Target, heme oxygenase HutZ: MDQQVKQERLQGRLEPEIKEFRQERKTLQLATVDAQGRPNVSYAPFVQNQEGYFVLISHIARHARNLEVNPQVSIMMIEDETEAKQLFARKRLTFDAVASMVERDSELWCQVIAQMGERFGEIIDGLSQLQDFMLFRLQPEQGLFVKGFGQAYQVSGDDLVDFVHLEEGHRKISNG

Starting design, a 64-residue minibinder: GPDMKVRPSDSLEQARAKFNAQKEDALELLRADDDDGSNEEAAEKLLDDVRKLYAKKLEAFAAR

In silico complex, binder last:
Amino acid sequence: MDQQVKQERLQGRLEPEIKEFRQERKTLQLATVDAQGRPNVSYAPFVQNQEGYFVLISHIARHARNLEVNPQVSIMMIEDETEAKQLFARKRLTFDAVASMVERDSELWCQVIAQMGERFGEIIDGLSQLQDFMLFRLQPEQGLFVKGFGQAYQVSGDDLVDFVHLEEGHRKISNG
Amino acid sequence: GPDMKVRPSDSLEQARAKFNAQKEDALELLRADDDDGSNEEAAEKLLDDVRKLYAKKLEAFAAR
Repeated sequence: MDQQVKQERLQGRLEPEIKEFRQERKTLQLATVDAQGRPNVSYAPFVQNQEGYFVLISHIARHARNLEVNPQVSIMMIEDETEAKQLFARKRLTFDAVASMVERDSELWCQVIAQMGERFGEIIDGLSQLQDFMLFRLQPEQGLFVKGFGQAYQVSGDDLVDFVHLEEGHRKISNG
Repeated sequence: GPDMKVRPSDSLEQARAKFNAQKEDALELLRADDDDGSNEEAAEKLLDDVRKLYAKKLEAFAAR
């Protein structure tokens, strides 16, 4: 079976799985960095659409202050520990992403706030009216989807899977 | 917590209870968000802004 056919079959199988997995997650785990390079691990409720991932977070929290000074962020969606079949290989979807602030009351702000309100309810109406709350757009670049042991796949921000790169890496390890 | 949507058909008493529940959820969230304590004055102002916001929402409901 040639490599192009293998990649097309893999994409066709994994794309629905990635979309379903993402739809089941309601929070993102975030790795942010301050101006001195100190990391912070946090989480936030999110929504996703064709413009990226979005989190509504207060400026008094470290992750919001970090994103203001360093737009580089890593995001992760991960299955709950209690649902995992293998704790050493939990299902997850991660991306490197670039953050930008969404202007309050812009068309995008209003669209995303409405989407968040549908997902999370009335608390969004209150939080979005507080000037301290910032809406960050997280635009995914390179990512990884893991289903289990030996089932890790590079993905783009558009969920395109790169089977060739994973095959090359596995071959190098097995030659040791 | 549960979604406490205020509806035009609510009584003033029902709307007050729902707005108070939403306010308390927001206050709880914001108290947890001051994770290094470096913004005490800003955090207190934000908590006060939450109280004012929900007082204003109830006033608007009552005036309709």

All structures and outcomes below are computed predictions that have not been checked by experiment.

## Variant 1: position 30

The binder received valine in place of Leu30, a first-helix residue that rested against target Phe133. In the presence of this mutation, predicted binding appeared greatly enhanced. Val30 still met Phe133, so the shorter, branched side chain may simply have fitted better beside the aromatic ring. This variant became the working design.

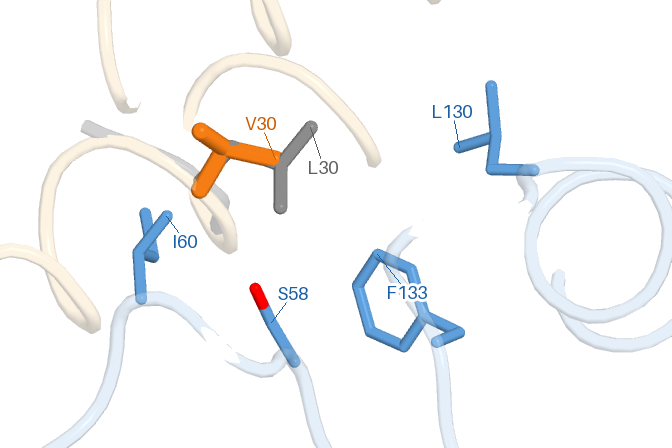
Valine (orange) in place of binder Leu30 (gray), with target Ser58, Ile60, Leu130 and Phe133 in blue. These views use one predicted model apiece and draw its polar contacts as dashes; the text counts only contacts that most of the models share.

## Variant 2: positions 35 and 39

The binder's loop took isoleucine in place of Asp35 and tyrosine in place of Asn39. Asp35 had touched target Arg62 and hydrogen-bonded to its backbone, while Asn39 had grazed target Ile60 and Arg65. With both mutations present, the binder's modelled hold stayed about the same.

Both new residues contacted Ile60, and Tyr39 also lay against Arg65 and hydrogen-bonded to it. Binder Asp34 gained a backbone hydrogen bond to Arg62, while binder Asp33 and Asp36 lost their packing against Ile60 and Arg62, respectively. Gains and losses probably cancelled, and neither mutation was kept.

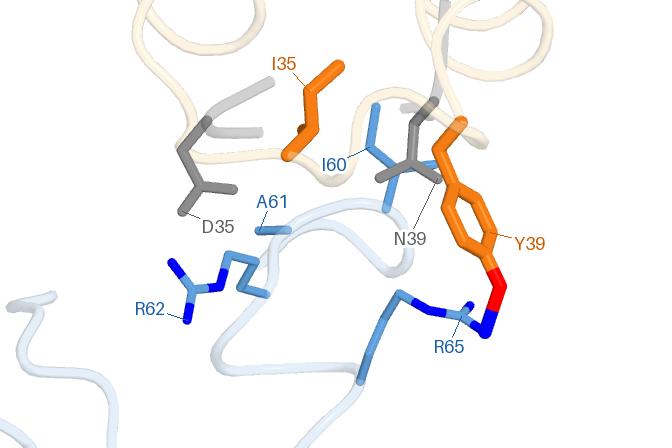
Isoleucine and tyrosine in place of binder Asp35 and Asn39, with target Ile60, Ala61, Arg62 and Arg65.

## Variant 3: positions 22 and 53

Histidine went in place of Gln22, which touched target Glu122 from the first helix, and glycine in place of Leu53, which covered target Gly126, Gln129 and Leu130 from the second. The bottom line was much poorer predicted binding.

His22 still reached Glu122, but Gly53 made no lasting contact. New contacts from binder Val6 to Glu122 and binder Tyr54 to Gly126 did not compensate. Losing leucine's nonpolar bulk seemed the likelier cause, though neither mutation was tested alone. Both were dropped.

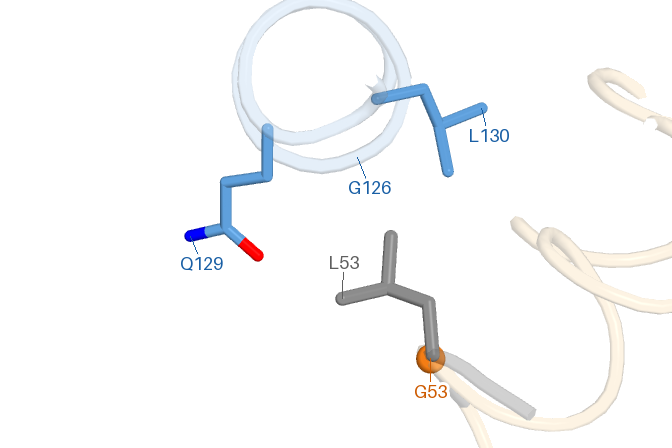
Glycine in place of binder Leu53, with target Gly126, Gln129 and Leu130.

## Variant 4: position 19

This variant had leucine in place of Phe19, a first-helix residue without consistent target contact. On this prediction, binding was essentially no different. Leu19 also stayed off the target, which probably explained the indifference. Phenylalanine was retained.

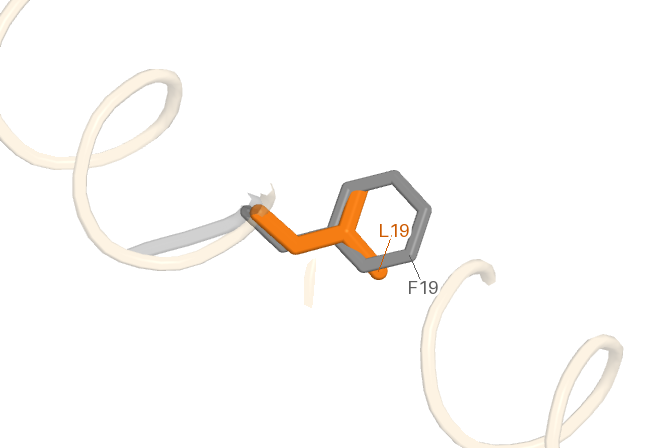
Leucine in place of binder Phe19, with no target residue near enough to draw.

## Variant 5: position 50

Glycine went in place of Val50, which leaned on target Leu130 from the second helix. The variant was one to drop, predicted to bind worse. Gly50 only brushed Leu130. Removing the side chain probably cost hydrophobic contact, and glycine's flexibility may also have loosened the helix.

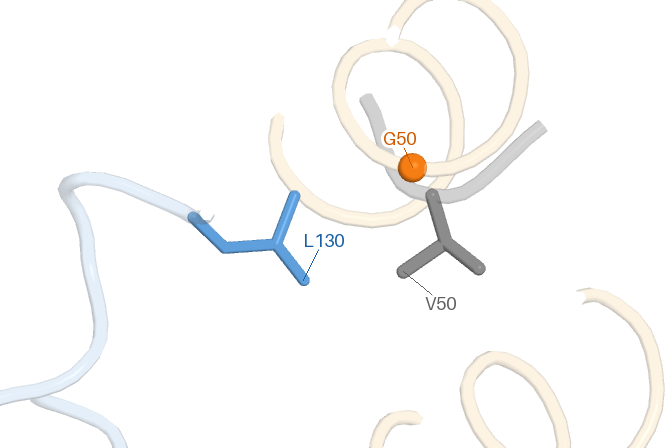
Glycine in place of binder Val50, with target Leu130.

## Variant 6: position 50

Next came proline in place of Val50, the same neighbour of target Leu130. In its presence, computed binding appeared sharply diminished, and the binder could not be placed reliably on the target. Proline lacks the amide hydrogen needed for helical hydrogen bonding, so it may have disturbed the helix more than glycine had. Valine stayed.

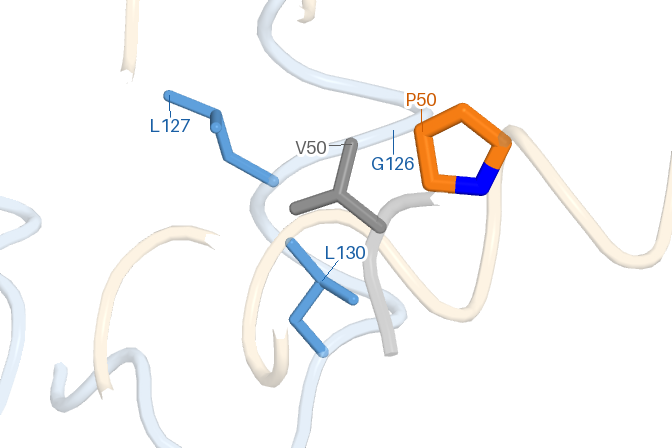
Proline in place of binder Val50, overlaid on the earlier design's pose, with target Gly126, Leu127 and Leu130.

## Variant 7: position 54

The second helix took leucine in place of Tyr54, which only skimmed target Gly126. With this leucine present, the binder's hold was predicted to loosen greatly, and no trustworthy bound arrangement emerged. Tyrosine's slight contact did not explain so large a loss; its ring may have supported the binder's own fold. The mutation was discarded.

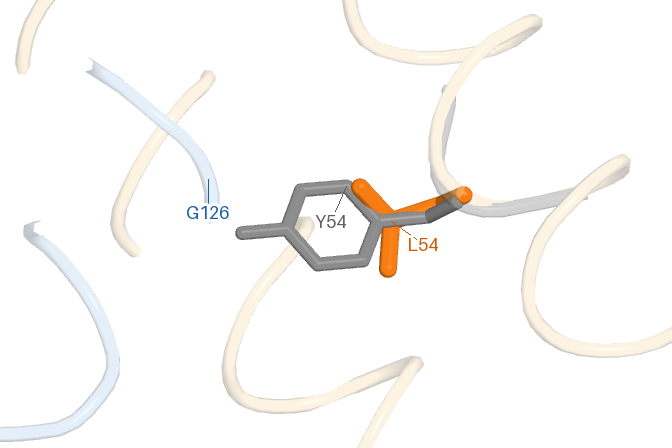
Leucine in place of binder Tyr54, overlaid on the earlier design's pose, with target Gly126.

## Variant 8: position 36

Glutamine went in place of Asp36, a loop residue that touched target Arg62 and formed a salt bridge with target Arg65. The net result was largely unaffected predicted binding. Neutral Gln36 kept the Arg62 contact but lost the salt bridge, suggesting that this charge pair contributed little. Aspartate was retained.

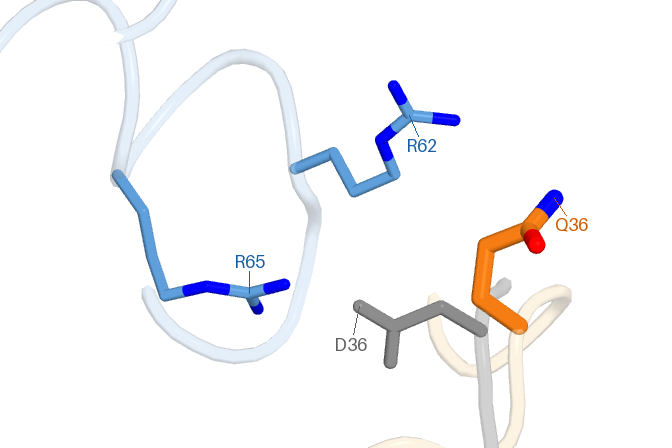
Glutamine in place of binder Asp36, with target Arg62 and Arg65.

## Variant 9: positions 30 and 46

Leucine returned in place of Val30, beside target Phe133, together with aspartate in place of Leu46, a second-helix residue nestled against target Ile60, Leu130 and Asp132. On this prediction, the pair made binding far weaker, and the binder's placement became uncertain.

Aspartate would put a negative charge beside two hydrophobic side chains and another acid, a plausible penalty. However, leucine at position 30 had already fared much worse than valine, so aspartate's share was unknown. Neither was kept.

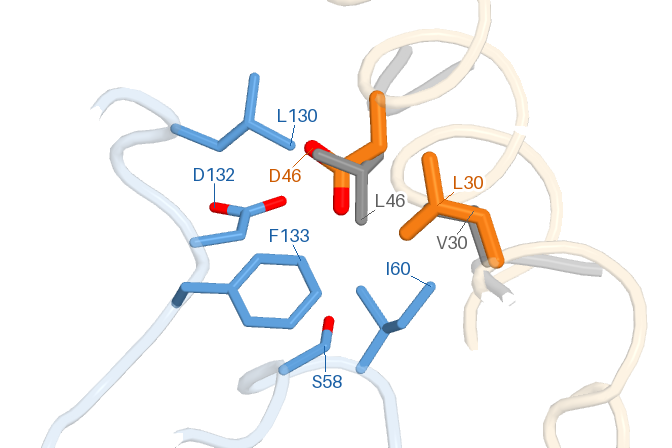
Aspartate and leucine in place of binder Leu46 and Val30, with target Ile60, Leu130, Asp132 and Phe133.

## Variant 10: positions 35 and 53

Threonine went in place of Asp35, the loop's hydrogen-bond partner for target Arg62, and lysine in place of Leu53, which lay over target Gly126, Gln129 and Leu130. This variant was a discard, expected to bind far worse.

Lys53 hydrogen-bonded to Gln129 and still touched Leu130, but left Gly126. Thr35 met target Ile60 as binder Asp33 lost it, and binder Asp34 gained a salt bridge and backbone hydrogen bond with Arg62. A similar loop rearrangement had been tolerated in variant 2, so suspicion fell, without proof, on a charge occupying leucine's nonpolar seat.

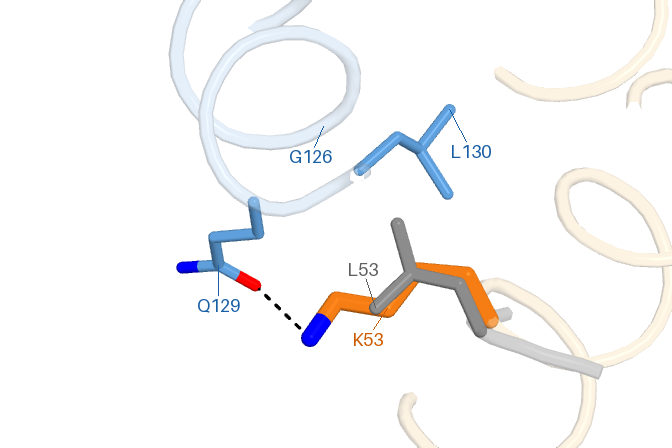
Lysine in place of binder Leu53, with target Gly126, Gln129 and Leu130.

## Variant 11: positions 26 and 46

The binder took phenylalanine in place of Ala26 and asparagine in place of Leu46. Ala26 had grazed target Ile123 and Leu127 from the first helix, and Leu46 had contacted target Ile60, Leu130 and Asp132. In the presence of both mutations, modelled binding appeared greatly diminished, with no dependable bound structure. The ring may have been too large, the amide too polar, or both. The working design stood.

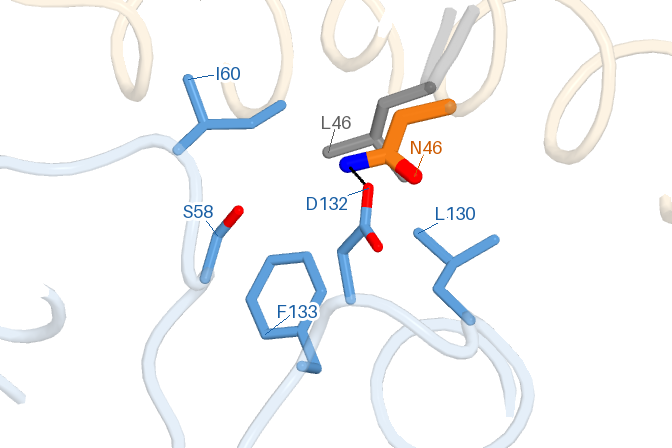
Asparagine in place of binder Leu46, with target Ile60, Leu130, Asp132 and Phe133.

## Variant 12: positions 33 and 34

Where the first helix met the loop, alanine went in place of Asp33 and histidine in place of Asp34. Asp33 had rested on target Ile60 and Ala61, while Asp34 had scarcely reached Ile60. Provided both mutations were present, the binder's hold was predicted to tighten.

Ala33 touched the same two residues only lightly, and His34 settled against Ile60. Removing two negative charges beside a hydrophobic side chain may have helped, though neither mutation could be credited alone. Both entered the working design.

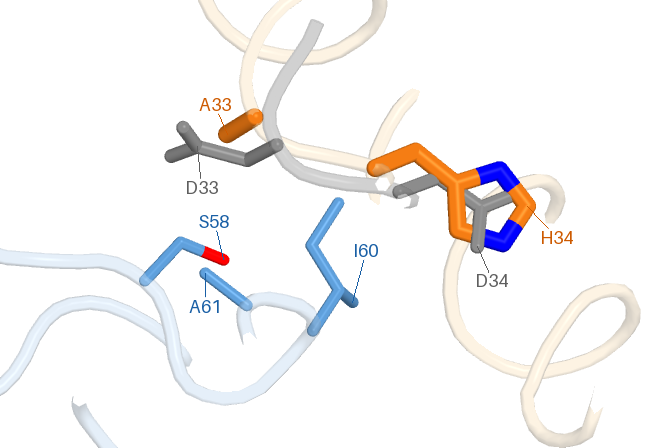
Alanine and histidine in place of binder Asp33 and Asp34, with target Ser58, Ile60 and Ala61.

## Variant 13: position 5

Tyrosine went in place of Lys5, which touched target Glu122 from the binder's N-terminal loop. The bottom line was about the same predicted binding. Tyr5 contacted target Gly121 and Glu122, and binder Met4 also reached Glu122, while binder His34 lost its packing with target Ile60. The added contacts apparently brought no net benefit, and lysine stayed.

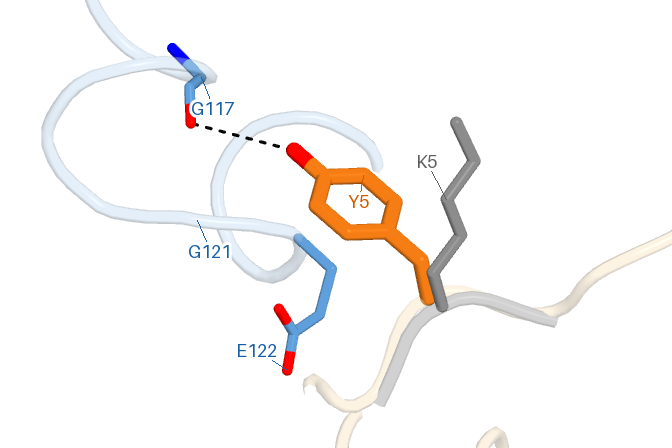
Tyrosine in place of binder Lys5, with target Gly117, Gly121 and Glu122.

## Variant 14: position 29

The first helix took isoleucine in place of Leu29, which sat against target Phe133. On this prediction, the mutation made binding stronger. Ile29 instead engaged target Ile123 and Leu127, while binder His34 lost its packing with target Ile60. Branching nearer the backbone probably suited that aliphatic face of the target's helix. The mutation joined the working design.

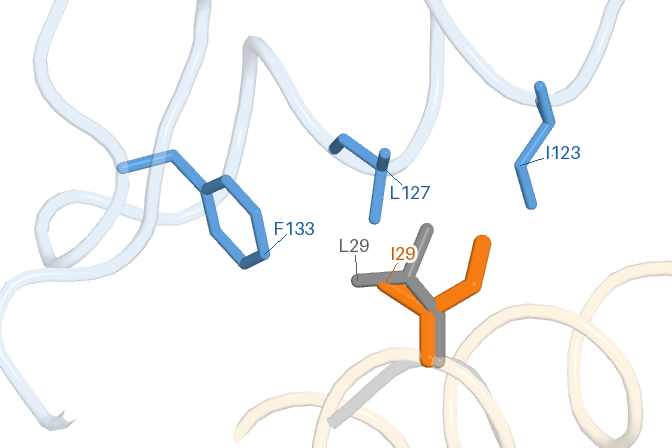
Isoleucine in place of binder Leu29, with target Ile123, Leu127 and Phe133.

## Variant 15: position 5

Arginine went in place of Lys5, the loop residue beside target Glu122. The variant offered no clear gain or loss in computed binding. Arg5 kept the positive charge but hardly reached Glu122. Together with the tyrosine result, this suggested that little depended on this side chain. Lysine was retained.

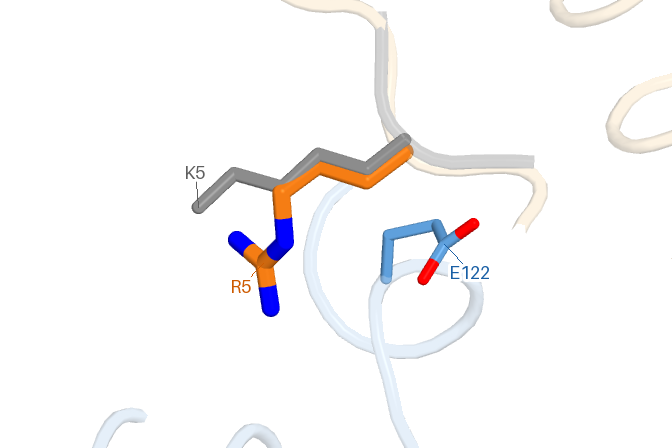
Arginine in place of binder Lys5, with target Glu122.

## Variant 16: position 22

The first helix took arginine in place of Gln22, which by now only brushed target Glu122 and Ile123. In its presence, predicted binding appeared essentially unaffected. Arg22 lay against Glu122, and binder Lys57 gained a hydrogen bond to target Gln129. Competition from water may have limited the value of these polar contacts. The mutation was not kept.

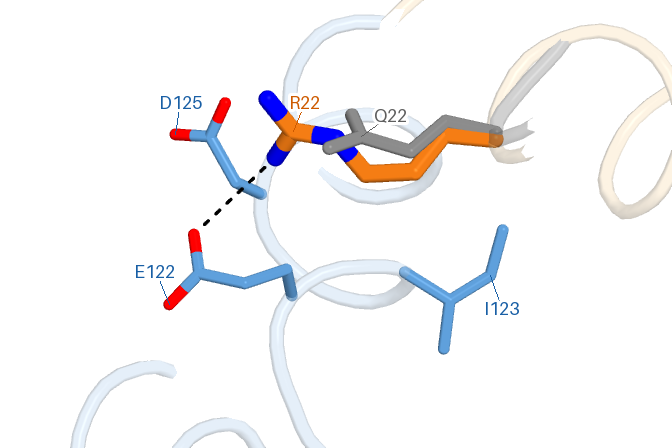
Arginine in place of binder Gln22, with target Glu122, Ile123 and Asp125.

## The resulting design

Best design overall: GPDMKVRPSDSLEQARAKFNAQKEDALEIVRAAHDDGSNEEAAEKLLDDVRKLYAKKLEAFAAR

It carried valine in place of Leu30, alanine in place of Asp33, histidine in place of Asp34 and isoleucine in place of Leu29. It was predicted to bind far better than the starting design, with a confidently modelled interface.

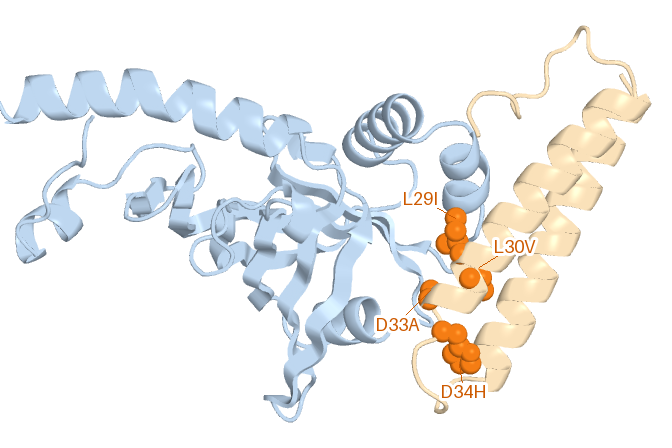
The final complex, with the target pale blue, the binder pale orange and side chains that differ from the start as orange spheres.

## What the predictions favored

The predictions favored a hydrophobic interface carried by both binder helices. On the first, shape mattered: beta-branched Ile29, against target Ile123 and Leu127, and Val30, against target Phe133, each outperformed leucine. On the second, aliphatic Leu46, Val50 and Leu53 gathered around target Leu130. Near target Ile60, alanine and histidine together were preferred to two aspartates at binder positions 33 and 34.

Polar contacts edged this patch. Binder Asp35 and Asn39 hydrogen-bonded to the target backbone at Arg62 and Ile60, and binder Asp36 and the untested Lys57 formed salt bridges with target Arg65 and Asp125. Single mutations at binder positions 5, 19, 22 and 36 changed little.

The predictions argued against glycine or proline at binder position 50, and against leucine at 30 or 54. They also disfavored aspartate or asparagine at 46, glycine or lysine at 53, and possibly a bulky ring at 26, although that evidence came only from paired mutations.